The target is colipase from Xenopus tropicalis: IPDEKGLIFNLDNGELCLQTAQCKSGCCHRNSGVSLARCAPKAAETQKCSPLHIYGTYYFCPCESGLTCEVDRSIVGSITNTDYGYCEDQNNTTI

The starting design is an 88-residue minibinder: PSPEEEREARRLIRELIEKLRRGELSEEELREWVRRIARYLRSDRDRFEFNDELFGAGIESGKLSQKELIRYQLIVVEEFFRFERENQ

The two are predicted to dock like this:
């Protein structure tokens, strides 16, 4: 059912989207600056995730409920200037 | 990327966003603007952030339908892809 600005909501994974609110999953995922965005599942524990600073789409999806996107926890220095983190359980976080 | 180039890029992007926000941006104009901006968006992240900011503003404006916005996104994608091909 269209809502704000005539958008279609409750989109399934794989469907084209303009912003996260349209997706059942809670993530409108644009995995590259040269691709369209599509609804995708939220990131599970240990998967990559985008931190804040998202206008309507995600480069990496946000974490599932109960997990936190930890930006600085990579194993190697290759993450020192990363635009992503990994989903971790704050009560059981592995560093 | 010099401070002057960053300032110019920000100026161009801001101006483009305002045209889209006002509903004053045709498909042909969008294409021309993106061609001018592409040289300043060197990383995949920069291109992503540009898309997200531009179309976030487009959605908020209420001036374009979902179909029109998706078509505009296709144009942006095409121009970035063309830029990469031409600058190999």
């Amino acid at each position: 059912i269209p809502d704000e600005k005539g958008l279609i909501f409750n989109l399934d994974n794989g469907e084209l989207c303009l912003q996260t609110a349209q997706c059942k999953s809670g993530c409108c995922h644009r995995n590259s600056g040269v691709s369209l965005a599509r609804c995708a599942p939220k990131a599970a524990e240990t998967q990559k995730c985008s931190p804040l600073h998202i206008y309507g789409t995600y480069y990496f999806c946000p974490c599932e409920s109960g997990l936190t996107c930890e930006v600085d926890r990579s194993i190697v220095g290759s993450i020192t200037n990363t635009d992503y983190g990994y989903c971790e359980d704050q009560n059981n976080t592995t560093i | 990327p010099s401070p002057e180039e960053e300032r110019e890029a920000r100026r161009l992007i801001r101006e483009l966003i305002e045209k889209l926000r006002r509903g004053e941006l045709s498909e042909e104009e969008l294409r021309e603007w993106v061609r001018r901006i592409a040289r300043y968006l060197r990383s995949d992240r920069d291109r992503f952030e540009f898309n997200d900011e531009l179309f976030g503003a487009g959605i908020e404006s209420g001036k374009l339908s979902q179909k029109e916005l998706i078509r505009y996104q296709l144009i942006v994608v095409e121009e970035f892809f063309r830029f990469e091909r031409e600058n190999q």

The site is mostly loops. Binder helix 3 lies against target Arg30, Gly33 and the stretch from Tyr55 to Tyr59, while helix 4 covers a hydrophobic patch of target Leu16, Leu18, Val34 and Leu36. All structures and binding effects here are computed, not measured. Each mutant is built from, and compared with, the best design so far, called the parent.

What happens when binder Asp52 goes to Gln and Gln66 to Tyr?

Prediction: The pair strongly destabilizes the modelled complex. In the parent, Asp52 hydrogen bonds to the target backbone from Tyr55 to Thr57, and Gln66 to target Ile8 and Gln22. The mutant cannot be placed reliably, so its contacts are unknown and neither mutation can be singled out.

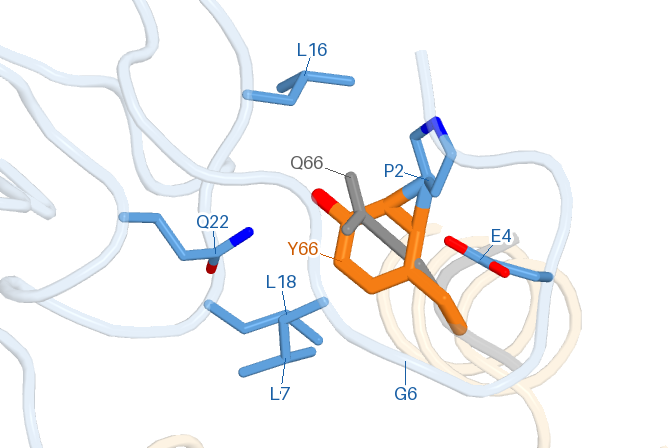
Gln66 to Tyr, with the old side chain gray, the new one orange, and target residues including Leu7, Leu18 and Gln22 blue. Only one of the repeated predictions is pictured each time, with dashes for its possible hydrogen bonds; the description keeps to bonds found in a majority of the models.

What does binder Glu49 to Arg do?

Prediction: It is expected to stabilize the complex, and this mutant becomes the parent. Glu49, on helix 3, has no steady partner, whereas arginine hydrogen bonds to target Thr80 and Thr82. Its length and hydrogen bond donors probably suit this polar loop.

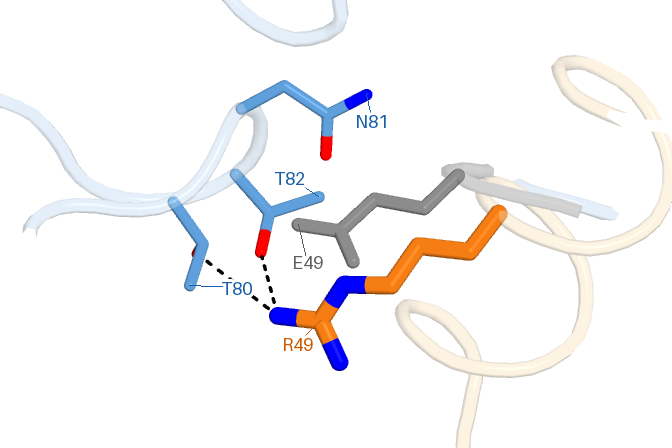
Glu49 to Arg beside target Thr80, Asn81 and Thr82.

How does the binder fare with Arg45 to Lys, Asn51 to Gln, Gln66 to His and Leu74 to Glu?

Prediction: Together they stabilize the computed complex, and all four are kept. The longer Gln51 adds a hydrogen bond to target Arg30. His66 retains the bond to target Gln22 and gains a backbone bond to Gly6, while Glu74 rests against target Leu36, which leucine only grazed.

There are costs too: Lys45 gives up a salt bridge to target Asp83, and binder Arg49 loses both threonine bonds. No one mutation can take credit for the net gain.

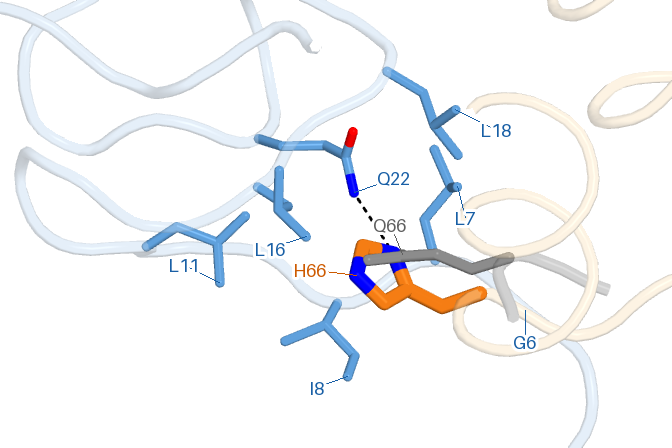
Gln66 to His among target Gly6, Leu7, Ile8 and Gln22.

What about binder Arg11 to Lys with Phe48 to Met?

Prediction: The complex is predicted to be more stable, so both carry forward. Position 11, on helix 1, makes no steady target contact either way. Met48 keeps phenylalanine's contacts with target Arg30 and Tyr59 but trades Ser32 and Gly33 for Thr57 and Tyr58. A flexible hydrophobic chain may fit here better than a rigid ring, though this mutation is not tested alone.

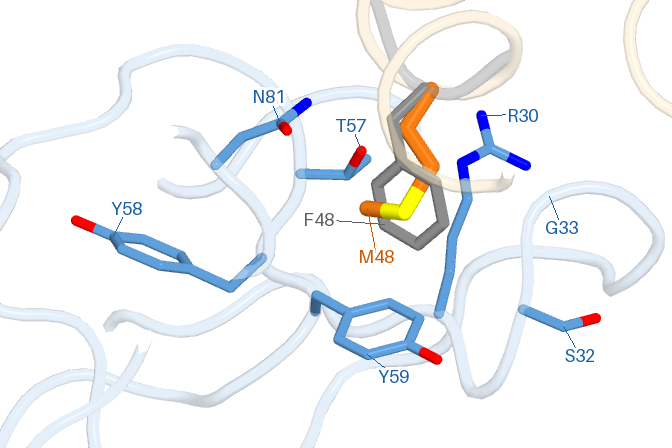
Phe48 to Met with target Arg30, Thr57, Tyr58 and Tyr59.

What follows from binder Asp44 to Tyr and Ile70 to Asp?

Prediction: A large destabilization is expected, with no dependable binding pose. The parent's Asp44 hydrogen bonds to target Gly33 and Tyr59, and its Ile70 covers target Leu16, Cys17 and Leu18. Swapping a small polar anchor for a ring could hurt, as could pressing a charge against leucines.

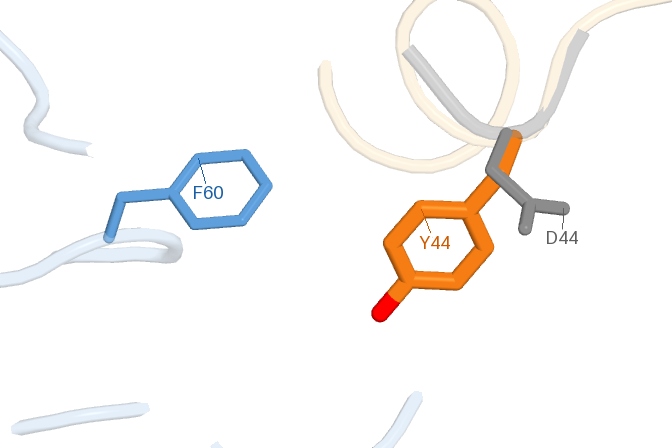
Asp44 to Tyr near target Phe60, with the old binder laid onto the new pose.

Does binder Gln73 to Phe make a difference?

Prediction: Modelled stability stays about the same, and the parent is retained. Gln73, on helix 4, hydrogen bonds to target Arg30 and the backbone of Cys17 and Ala37. Phenylalanine loses those bonds but lies against target Leu18, Arg30, Leu36 and Ala37, so packing may compensate.

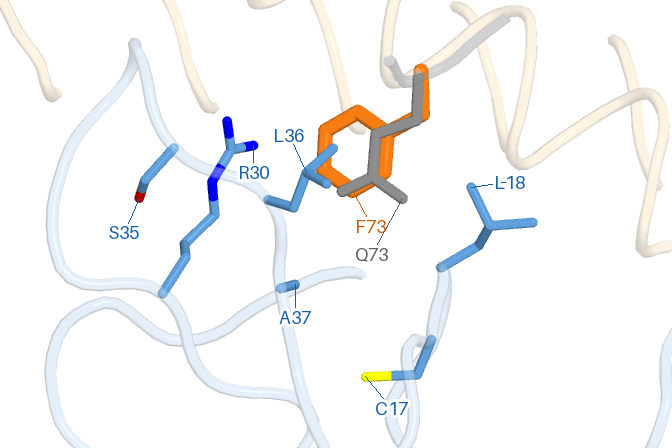
Gln73 to Phe amid target Leu18, Arg30, Leu36 and Ala37.

And binder His66 to Glu?

Prediction: The computed complex is about as stable as before, so His66 stays. Glutamate still touches target Leu7 and Ile8 and hydrogen bonds to Gln22, while a bond to the Ile8 backbone replaces the one to Gly6. The two residues seem to do much the same job.

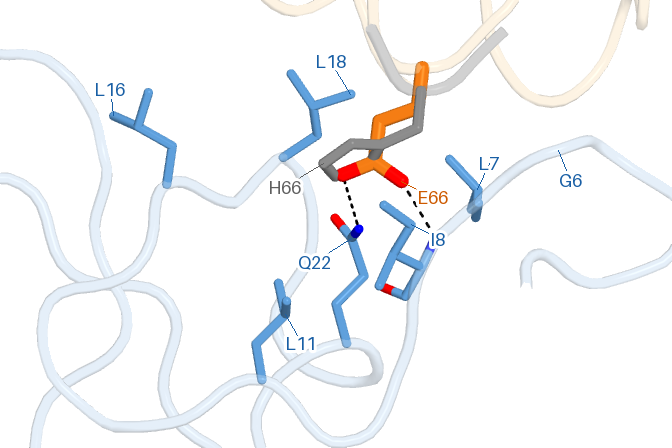
His66 to Glu beside target Leu7, Ile8 and Gln22.

What if binder His66 goes to Tyr and Glu74 to Lys?

Prediction: This pair is predicted to destabilize the complex. Tyr66 keeps the bond to target Gln22 and touches more residues than histidine, and Lys74 still meets target Leu36, so local contacts do not explain the result. Farther away, binder Asp44 loses its hold on target Tyr59, which may contribute.

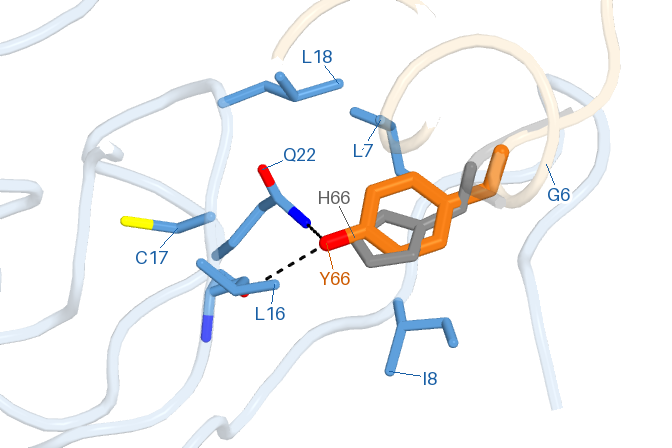
His66 to Tyr with target Leu7, Leu16, Leu18 and Gln22.

How does binder Gln73 to Tyr compare with the parent?

Prediction: Tyrosine destabilizes the modelled complex. It preserves hydrogen bonds to target Arg30 and Ala37, loses the one to Cys17, and touches the same four residues as phenylalanine did. Since that ring was tolerated, the extra hydroxyl may be awkward to accommodate, but the contacts show no clear cause.

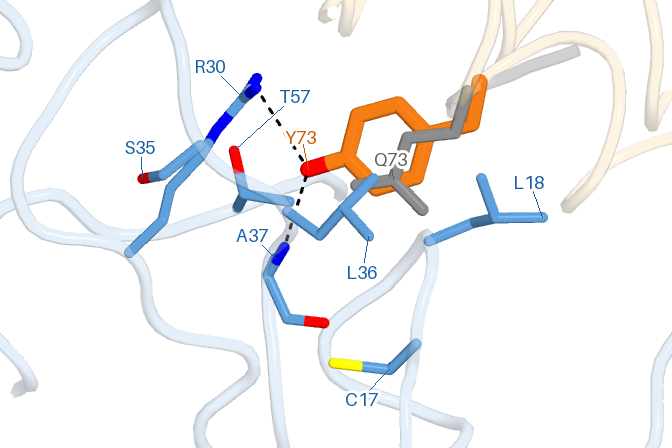
Gln73 to Tyr near target Cys17, Arg30, Leu36 and Ala37.

What comes of binder His66 to Trp?

Prediction: Expected stability is essentially unchanged, and the parent stands. The larger ring adds packing against target Cys17 and Leu18, but the hydrogen bonds to Gly6 and Gln22 go. Binder Ile70 also loses contact with target Cys17 and Leu18, so gains and losses may cancel.

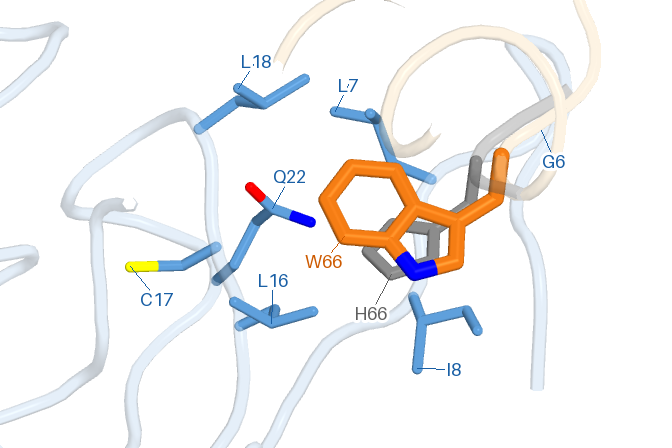
His66 to Trp among target Leu7, Cys17, Leu18 and Gln22.

Suppose the binder takes Ser65 to Tyr, His66 to Tyr, Leu69 to Ile and Gln73 to Trp?

Prediction: The combination is computed to destabilize the complex. Tyr65, in a binder loop, lies along target Asp3 to Lys5, where serine made little contact. Tyr66 keeps the bond to target Gln22, and Ile69 stays on target Leu18. Trp73 packs broadly but makes none of glutamine's hydrogen bonds, and binder Ile70 loses target Leu16 and Cys17. The added bulk may disturb how helix 4 sits.

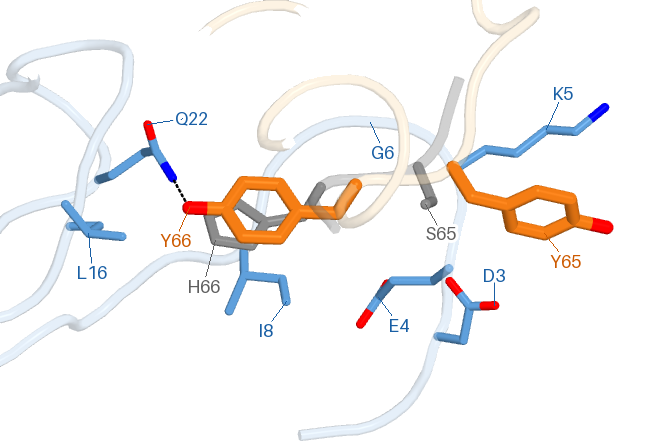
His66 to Tyr and Ser65 to Tyr with target Asp3, Glu4, Lys5 and Gln22.

What is the effect of binder Trp33 to Tyr, Gln73 to Lys, Glu74 to Lys and Val77 to His?

Prediction: Computed stability falls sharply. Lys73 loses glutamine's hydrogen bonds and puts a positive charge near target Arg30, a likely source of repulsion. His77 trades valine's packing on target Val34 and Ser35 for a bond to the Val34 backbone. Lys74 still touches target Leu36, and binder position 33, on helix 2, has no steady contact. The blame cannot be divided among the four.

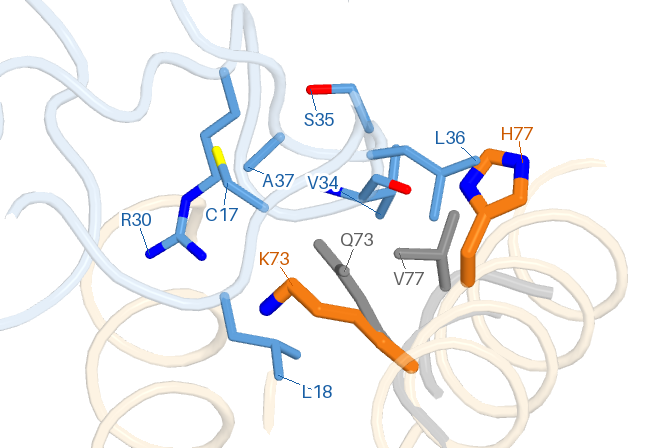
Gln73 to Lys and Val77 to His near target Leu18, Arg30, Val34 and Leu36.

What happens on changing binder Lys45 to Arg and Met48 to Phe?

Prediction: Restoring these starting residues destabilizes the predicted complex. Arg45 contacts target Thr80 and Asn81 just as lysine does. Phe48 picks up target Ser32 and Gly33 but loses Thr57. That again suggests methionine fits better, although two mutations are involved.

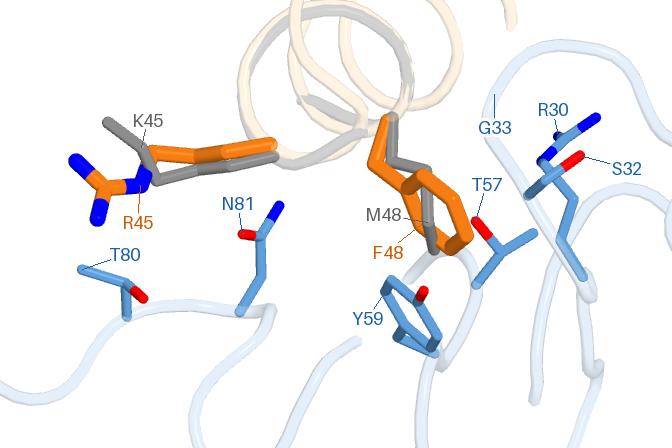
Met48 to Phe and Lys45 to Arg with target Arg30, Thr57, Tyr59 and Thr80.

How about binder Trp33 to Tyr, Met48 to Leu, Asp52 to Gln and Phe81 to Glu?

Prediction: A less stable complex is expected. Branched Leu48 touches target Asn81 but misses Thr57 and Tyr58, which methionine reaches. Gln52 keeps the bond to the target's Thr57 backbone, yet loses the one to its side chain and the contact with Gly56. Binder positions 33 and 81 make little or no contact either way, so a looser grip around target Thr57 is a plausible cause.

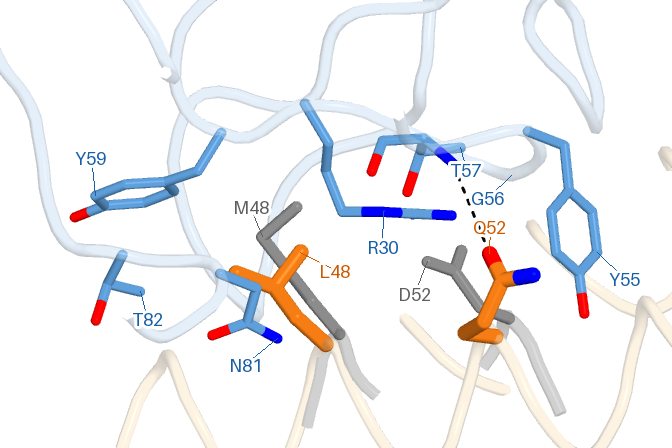
Met48 to Leu and Asp52 to Gln beside target Arg30, Gly56, Thr57 and Tyr59.

What do binder Arg10 to Glu, Met48 to Asp, His66 to Tyr and Val77 to His do together?

Prediction: They are predicted to destabilize the complex greatly, and no trustworthy pose emerges. Arg10 has no steady contact in the parent, while His66 bonds to target Gln22. Met48 and Val77 pack against target residues including Tyr59 and Val34, respectively. Making both polar may be costly, but there are no new contacts to confirm it.

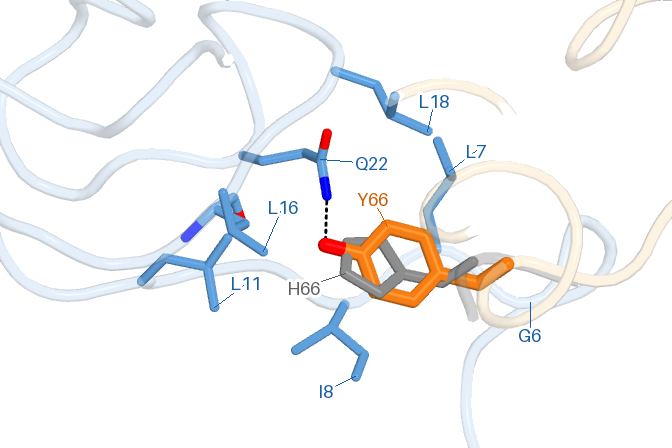
His66 to Tyr near target Leu7, Ile8, Leu18 and Gln22.

The best design is the parent formed when Arg11 to Lys and Phe48 to Met join Glu49 to Arg, Arg45 to Lys, Asn51 to Gln, Gln66 to His and Leu74 to Glu. Its interface is modelled with confidence, and its complex is predicted to be far more stable than the starting one.

Its sequence is: PSPEEEREARKLIRELIEKLRRGELSEEELREWVRRIARYLRSDKDRMRFQDELFGAGIESGKLSHKELIRYQEIVVEEFFRFERENQ

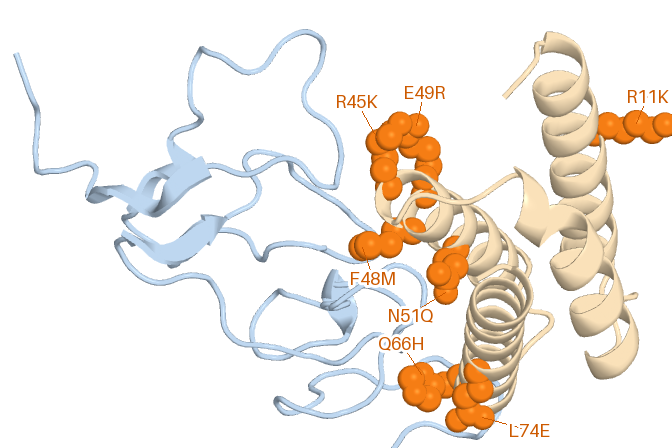
The final complex, with the target pale blue, the binder pale orange and side chains that differ from the start as orange spheres.

So what does this colipase want? On binder helix 3, the predictions favor a flexible hydrophobic residue flanked by polar anchors. Met48 sits among target Arg30 and Thr57 to Tyr59, while binder Asp44, Gln51 and Asp52 hydrogen bond to target Tyr59, Arg30 and Thr57, respectively. Binder Arg49 helps when introduced alone, though its bonds do not persist.

On helix 4, the favored design covers the target's hydrophobic patch with Leu69, Ile70 and Val77, and sets Glu74 against target Leu36. Binder position 73 accepts Gln or Phe, and position 66 accepts His, Glu or Trp.

The predictions argue against Tyr at binder position 73. With less certainty, because these mutations come only in groups, they also disfavor a positive charge beside target Arg30, Asp at binder positions 48 or 70, Tyr at 66, His at 77, and replacing Asp44 or Asp52.